Target, an archaeal rubrerythrin: MDIEEINFETLFGIAVKSEIESRNVYEYMAEKTKNYLLKDRLKFLANEEKKHEEFLRNYFSKMFPNKELKLPEESPVPLPHIEYDADTPISSILEQSMKAEVAARDYYLSMSKKAEKMGDIELAKGLYYLANMEMGHYHILENELESEKRFEDYDAYWPMMHVGP

Starting minibinder, 66 residues: MTLKEMKAKLDAEGDKLMDENDRLGKEAYKNGSVEEVNKKFDPGITAYFKAVLILRKLIEEEEAAQ

Co-folded model of the target and the binder:
Amino acid sequence: MDIEEINFETLFGIAVKSEIESRNVYEYMAEKTKNYLLKDRLKFLANEEKKHEEFLRNYFSKMFPNKELKLPEESPVPLPHIEYDADTPISSILEQSMKAEVAARDYYLSMSKKAEKMGDIELAKGLYYLANMEMGHYHILENELESEKRFEDYDAYWPMMHVGP
Amino acid sequence: MTLKEMKAKLDAEGDKLMDENDRLGKEAYKNGSVEEVNKKFDPGITAYFKAVLILRKLIEEEEAAQ
């Protein structure tokens, strides 16, 4: 679906839903992992997604002061859904999160272009910065992925021995 | 040079600025947050968006006058 054909009210709802889901995924991994360095990075990422949600909600209220923000139930387009259960290794969730961050970057860049065409410079610039931050998140996840795979191999080999605090 | 050609050139310069901000942000996240990098690029990015808005309005006015 071309994002240019979607009204801003709907675009904000999709974006906020995506930020909430990303924060929940990062919080889930942070609670599950025994790797304290990864846990700290995941808590940082969860807090970043919370700030993104706050920006989007605040701008929605400014732009549509008499409307309630409606979040989609489960939209497969344009942002991916991350699938996991208790048996899903954290490295798999990290890989899915990396793809989600790229999709979010592309989404925010397109939404920024739409805001620019409407003449809302502050929104266009804010969405550009969100897109830039999502690629920063991708690179954080990329750096942690190889370390997490080694950690998971170590844990599987020595099930009763963990690197702890 | 037409207004549309001017906007295309401005957009190309904006893309270069945004690419460099993105590149430095990638390095900044390795050692911390991107806040200082974004602060460095904010005046240029703000100027780009303001200039694009002006050119878009001028293009629309030219087309309406035809």

The site was a largely helical face of the target, running from Glu116, Lys117 and Ile121 past Lys125, Tyr128, Tyr129 and Asn132 to His139 and Ile140. The binder's first helix reached from Tyr128 to the His139 end, while its second lay between Asn132 and Glu116. All structures, and all effects of mutations on binding, were computed rather than measured. Each variant was built on the reference, the best design up to that point, and compared with it.

T46D+R56Y was predicted to weaken binding greatly. In the starting design, the binder's Thr46 hydrogen-bonded to the target's Lys125, and its Arg56 formed a salt bridge with Glu116 while resting against Lys117. The variant could not be placed reliably, so neither mutation could be singled out.

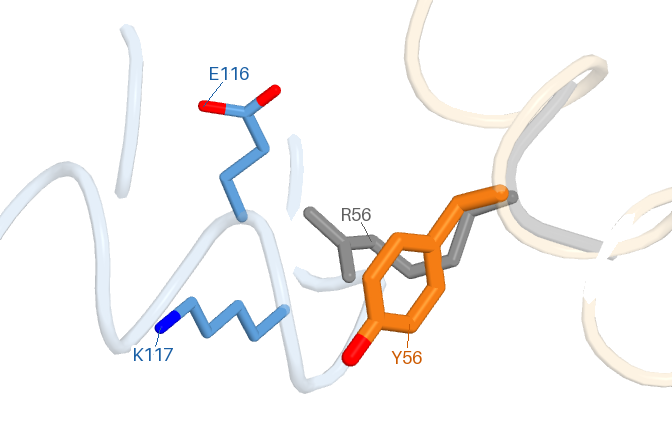
R56Y near the target's Glu116 and Lys117, with the old side chain in gray, the new one in orange and target residues in blue. Each close-up shows one of several predicted models, with close polar atoms joined by dashes; the text follows the consensus of the predictions, so the two can differ.

N38R+G44P scored below the reference. On the second helix, Asn38 had touched the target's Tyr129 and hydrogen-bonded to Asn132, whereas the longer arginine only grazed Tyr129 and Met133. Position 44 had no lasting target contact either way, although proline may have strained the helix. The backbone of the binder's Tyr29 also lost its hydrogen bond to Arg41.

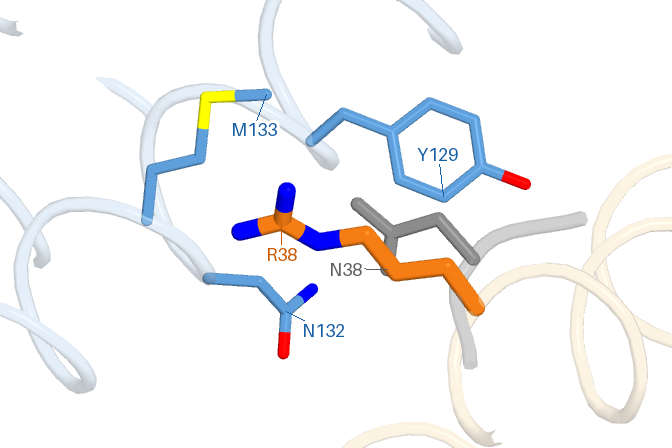
N38R with the target's Tyr129, Asn132 and Met133.

M18F+N21S+V52S was predicted to be deleterious. Phe18 still lay against the target's Tyr128 but lacked the backbone hydrogen bond of Met18, and Ser21 bonded to Asn132 instead of Tyr128. Ser52 replaced valine's packing on Glu116 with a hydrogen bond. A looser hold on Tyr128 may have contributed, but the three effects could not be separated.

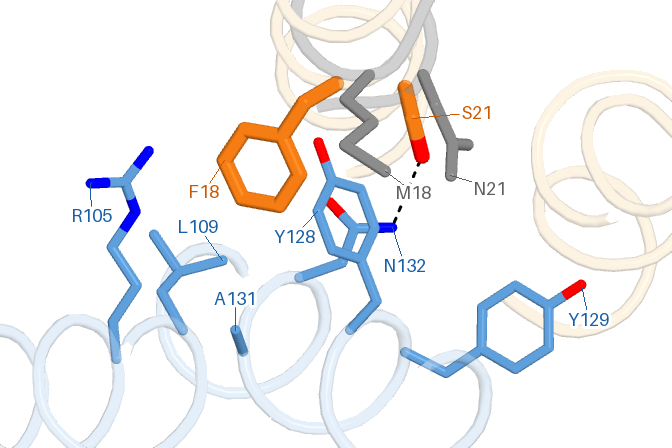
M18F and N21S near the target's Tyr128, Tyr129 and Asn132.

D42A+F49Y was predicted to bind far more weakly, and no dependable complex emerged. The binder's Asp42 had paired with the target's Lys125 and hydrogen-bonded to Tyr129, neither of which an alanine side chain can do. Phe49 had nestled among Ile121, Ala124, Lys125 and Tyr128, a largely nonpolar setting that may have had no room for an added hydroxyl.

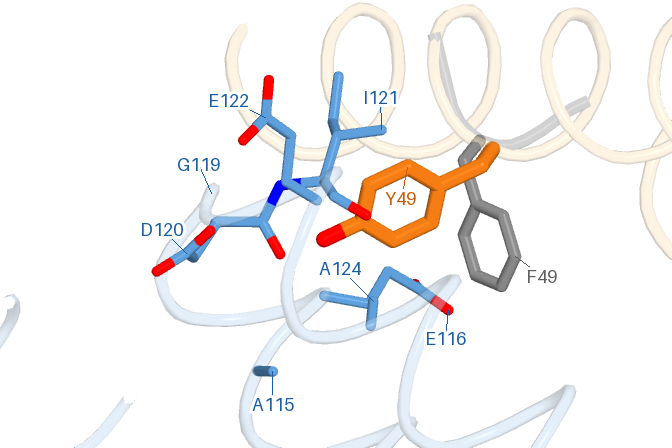
F49Y, overlaid on the reference pose, near the target's Glu116, Ile121 and Ala124.

K7R+D42E was predicted to weaken binding. Position 7 only brushed the target's Glu116 with either side chain. Glu42 preserved the salt bridge to Lys125 but lost both the hydrogen bond and the packing with Tyr129, suggesting that aspartate's shorter reach mattered as well as its charge. Along the first helix, Asp22 gained contact with His139, while Asn21 and Tyr29 lost hydrogen bonds.

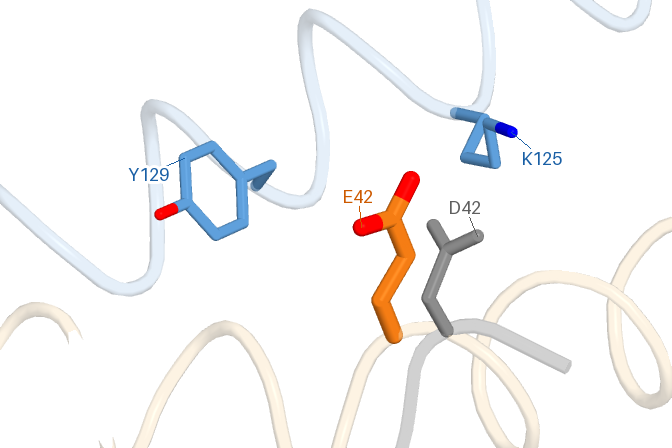
D42E with the target's Lys125 and Tyr129.

K50N+V52N+R56K scored far below the reference and left the binding mode uncertain. The binder's Lys50 had leaned on the target's Ile121, Val52 on Glu116, and Arg56 on Lys117 while pairing with Glu116. Lysine conserved the charge at 56, but the asparagines offered less nonpolar surface and tend to favor helices less, either of which could have hurt.

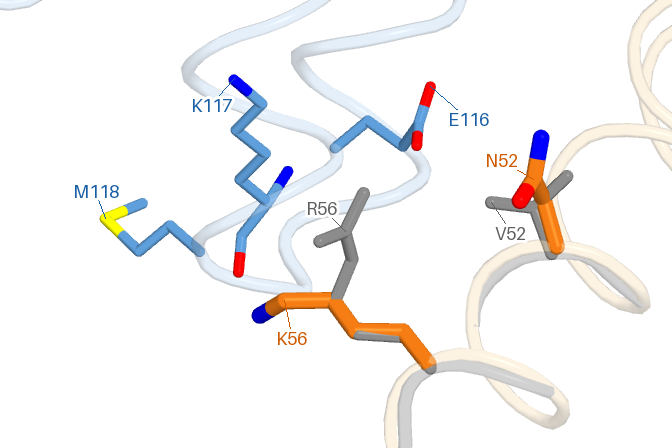
R56K and V52N, overlaid on the reference pose, near the target's Glu116, Lys117 and Met118.

D22P on its own was predicted to be strongly deleterious. The binder's Asp22 had made only glancing contact with the target's Asn132 and Met135, yet the variant had no reliable pose. Proline lacks the backbone amide hydrogen that a helix needs, so distortion of the first helix was the likely cause.

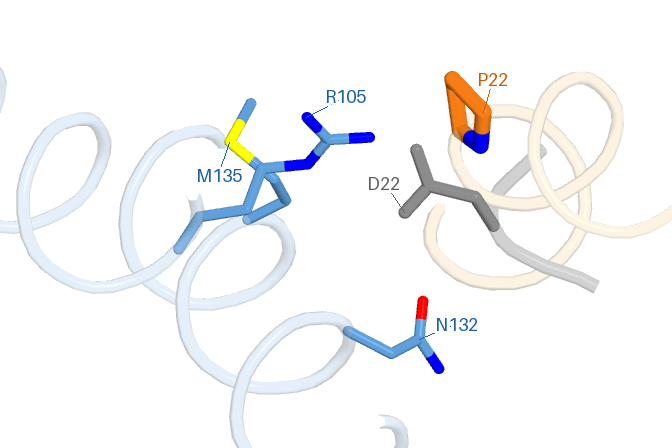
D22P, overlaid on the reference pose, near the target's Arg105, Asn132 and Met135.

N21Y+I45F+T46D was predicted to bind more weakly. Tyr21 gave up asparagine's hydrogen bond to the target's Tyr128 and settled against Tyr129 and Asn132. Phe45 met the same partners as isoleucine (Lys125, Tyr128 and Tyr129), and Asp46 turned the hydrogen bond with Lys125 into a salt bridge. These plausible contacts did not explain the decline.

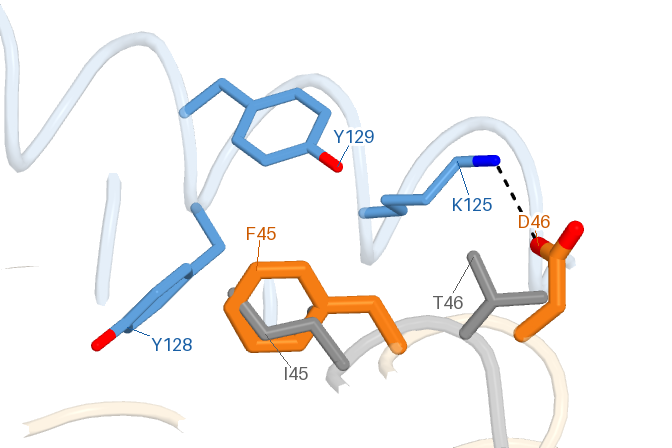
I45F and T46D with the target's Lys125, Tyr128 and Tyr129.

M18F+G25M+L53V was predicted to strengthen binding and became the reference. Phe18 packed against the target's Tyr128, and Met25 lightly touched Asn132, where glycine had made no lasting contact. Val53 kept leucine's contacts with Gly119 and Ile121 and added Glu116. The binder's Asn21 gained a hydrogen bond to Asn132, though Tyr29 lost its bonds to Arg41 and Glu48. A closer fit at 53 or a steadier helix without Gly25 could have helped, but neither was tested alone.

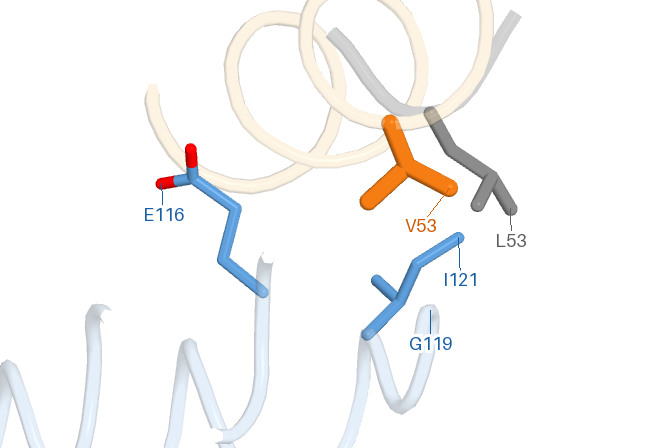
L53V with the target's Glu116, Gly119 and Ile121.

N21Y+R56E was predicted to be roughly neutral and was not retained. Tyr21 traded hydrogen bonds for packing across the target's Tyr128, Tyr129 and Asn132, and the binder's Asp22 took over the bonds to Tyr128 and Asn132. Arg56 had paired with Glu116 but sat near the positive Lys113 and Lys117. Glutamate removed that repulsion, only to face the like charge of Glu116. Gains and losses may have canceled.

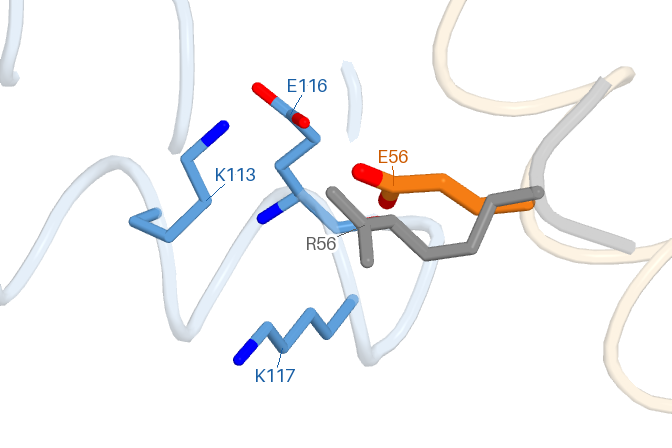
R56E with the target's Lys113, Glu116 and Lys117.

Y29H+V52T scored below the reference. Late in the first helix, His29 kept tyrosine's contacts with the target's Phe44, Gly136 and Ile140 but no longer reached His137. Thr52 added a hydrogen bond to Glu116 while still packing there, and the binder's Asn21 lost its bond to Tyr128. The smaller ring at 29 may have covered its patch less well, although it was not isolated.

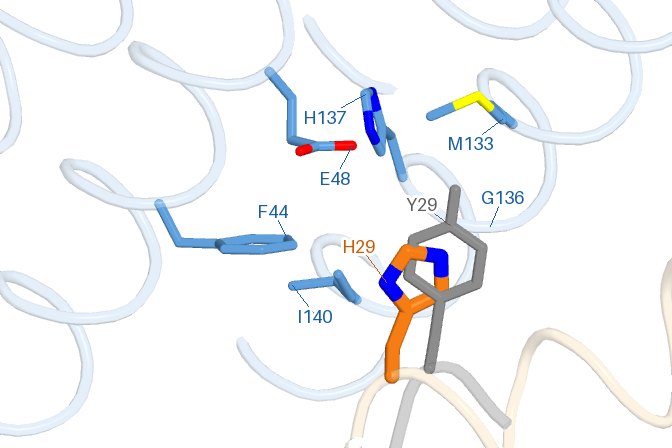
Y29H near the target's Phe44, Gly136, His137 and Ile140.

F49T+R56H was predicted to weaken binding sharply. Phe49 had spanned the target's Ala124, Lys125 and Tyr128, whereas threonine reached only Ile121. His56 stayed against Lys117 without the salt bridge to Glu116. Since losing that bridge had been tolerated in N21Y+R56E, removal of the ring at 49 seemed the likelier cause.

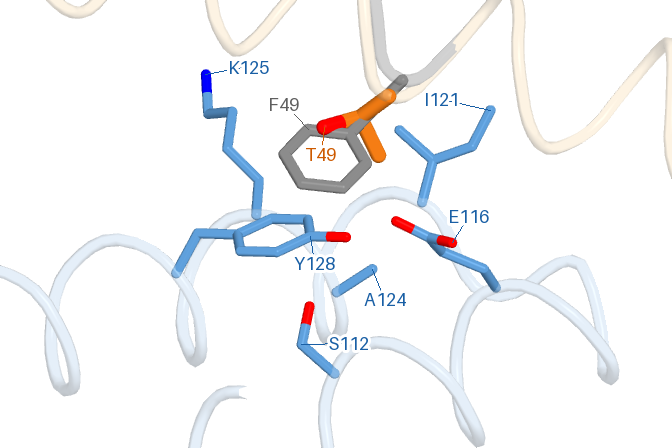
F49T near the target's Ile121, Ala124, Lys125 and Tyr128.

F18E+K26R+V52I was predicted to bind much more weakly. Glu18 formed a salt bridge with the target's Arg105 but abandoned Tyr128, and the binder's Asn21 lost its bond to that residue too. Arg26 added a hydrogen bond to the existing His139 contact. Ile52 remained on Glu116, while neighboring Val53 lost Ile121. The new polar contacts apparently could not repay the lost packing.

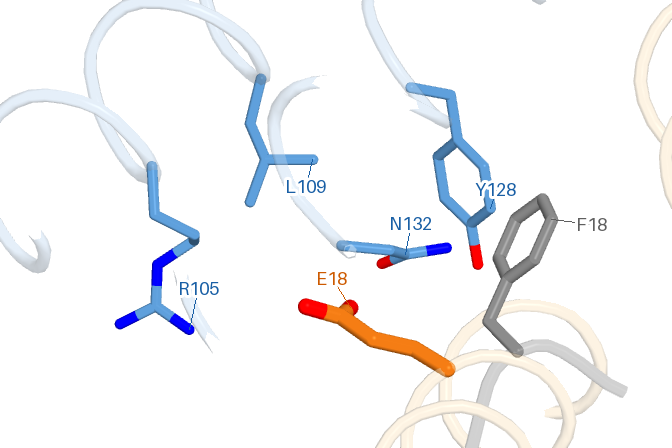
F18E near the target's Arg105, Leu109, Tyr128 and Asn132.

N21Y+R56Y was predicted to bind more tightly and was carried forward as the reference. Tyr21 again covered the target's Tyr128, Tyr129 and Asn132, with the binder's Asp22 supplying the hydrogen bonds and Met25 settling onto Asn132. Tyr56 lay against Glu116 and Lys117. This variant differed from N21Y+R56E only at 56, so tyrosine was preferred to glutamate there, probably because an uncharged ring could pack on a mixed-charge patch without repulsion. R56Y had fared very differently alongside T46D in the starting design, so its value seemed to depend on context.

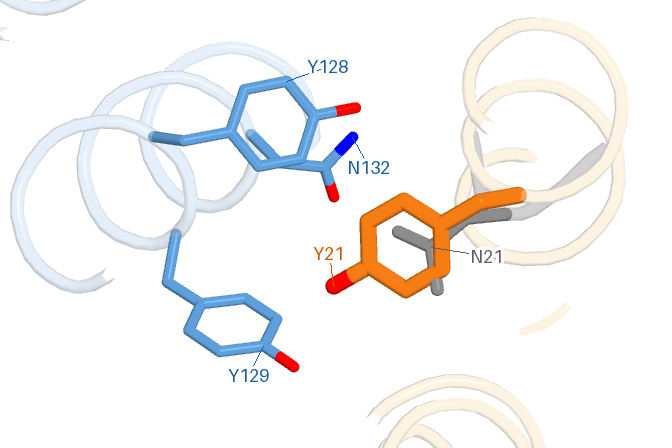
N21Y with the target's Tyr128, Tyr129 and Asn132.

D22S+Y48E was predicted to be highly deleterious, and the binder shifted on the target. Ser22 kept neither of aspartate's hydrogen bonds to Tyr128 and Asn132, and the binder's Met25 came away from Asn132. Tyr48 had only skimmed the target's Glu116, and Glu48 made no lasting contact. Both the lost bonds and an extra negative charge near Glu116 could have contributed.

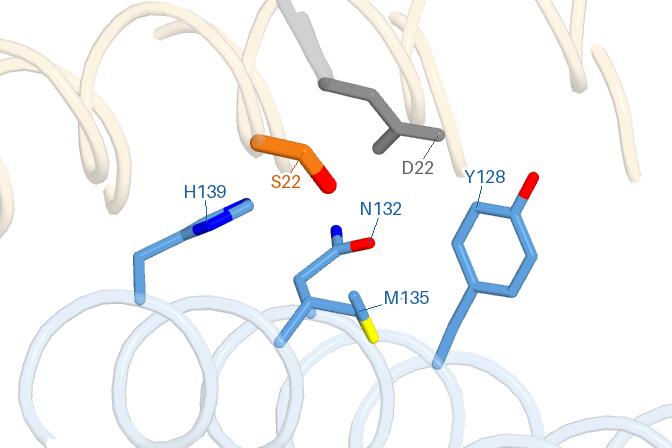
D22S near the target's Tyr128, Asn132, Met135 and His139.

V52S alone was predicted to be beneficial, and the reference was updated to include it. Serine kept valine's packing on the target's Glu116 and added a hydrogen bond. The binder's Tyr48 now bonded to Glu116 too, although its Lys7 came near the like-charged Lys113. A small hydroxyl side chain evidently suited this carboxylate. Ser52 and Thr52 had also bonded to it in lower-scoring variants, where the accompanying mutations or different neighbors may have masked any benefit.

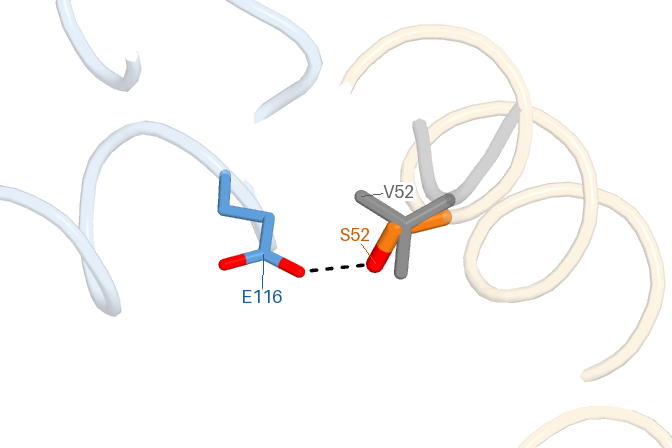
V52S with the target's Glu116.

F18K+V53M+Y56R scored well below the reference, a large drop. Lys18 still touched the target's Tyr128 but offered no ring, and Met53 kept Gly119 and Ile121 while losing Glu116. Arg56 hydrogen-bonded to the backbone of Glu116 and Lys117 without restoring the original salt bridge. The binder's Tyr48 lost its bond to Glu116 and Ser52 its packing there, suggesting that the arrangement around this glutamate had come apart.

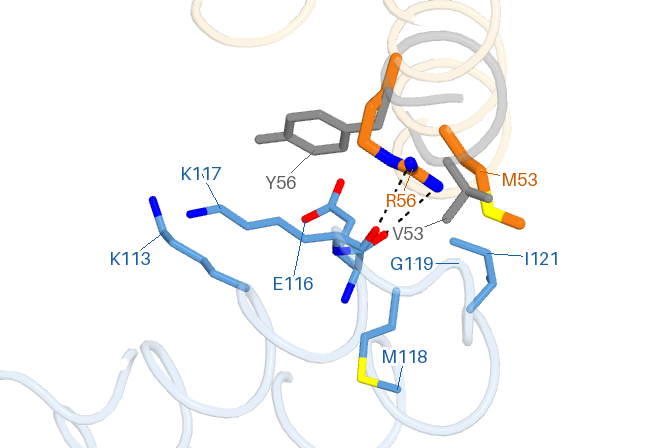
Y56R and V53M near the target's Glu116, Lys117, Gly119 and Ile121.

I45P+V53S+E60K was predicted to weaken binding severely, with no trustworthy placement on the target. Ile45 had packed against the target's Lys125 and Tyr129, and Val53 against Glu116, Gly119 and Ile121, while Glu60 had no lasting contact. Proline probably disrupted the second helix, and serine would have removed nonpolar surface beside Ile121.

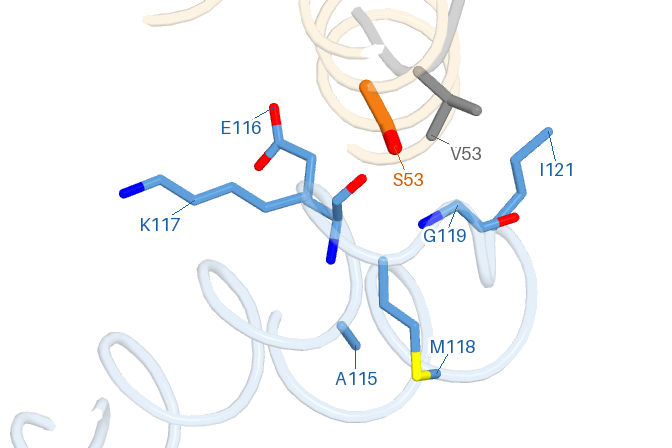
V53S, overlaid on the reference pose, near the target's Glu116, Gly119 and Ile121.

The best design overall carried M18F+N21Y+G25M+V52S+L53V+R56Y. It was predicted to bind far more tightly than the starting minibinder, with a confidently modelled interface.

Final design: MTLKEMKAKLDAEGDKLFDEYDRLMKEAYKNGSVEEVNKKFDPGITAYFKASVILYKLIEEEEAAQ

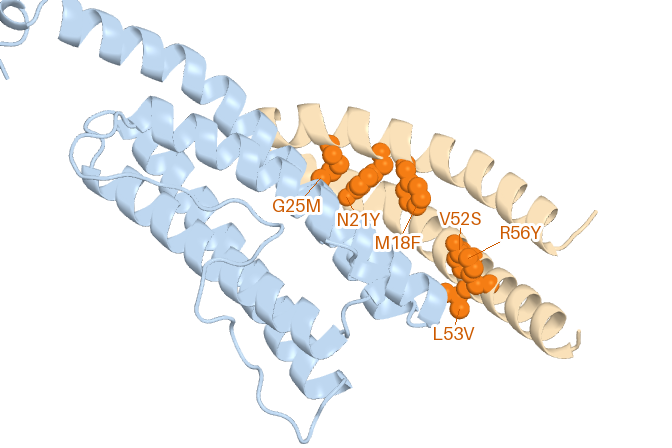
The final complex, with the target in pale blue, the binder in pale orange and side chains that differ from the start as orange spheres.

The predictions favored nonpolar cover around the target's Tyr128 and Tyr129, provided by the binder's Phe18, Tyr21, Ile45 and Phe49, with Met25 against Asn132. Short acidic side chains complemented it: Asp22 hydrogen-bonded to Tyr128 and Asn132, and Asp42 linked Lys125 with Tyr129, while Thr46 also bonded to Lys125. Around the target's Glu116, Lys117 and Ile121, the preferred side chains were uncharged: hydroxyl donors at 48 and 52, a compact valine at 53 and a tyrosine at 56. Lys26 and Tyr29 held the opposite end, at His139 and Gly136.

The predictions argued against proline within either helix, a charge at 18, replacing Phe49 or Asp42, and shrinking the side chains at 22 or 29. New salt bridges did not rescue the variants that gained them. Only the penalty for D22P and the gain from V52S were seen as single mutations, so the remaining preferences were inferred from combinations.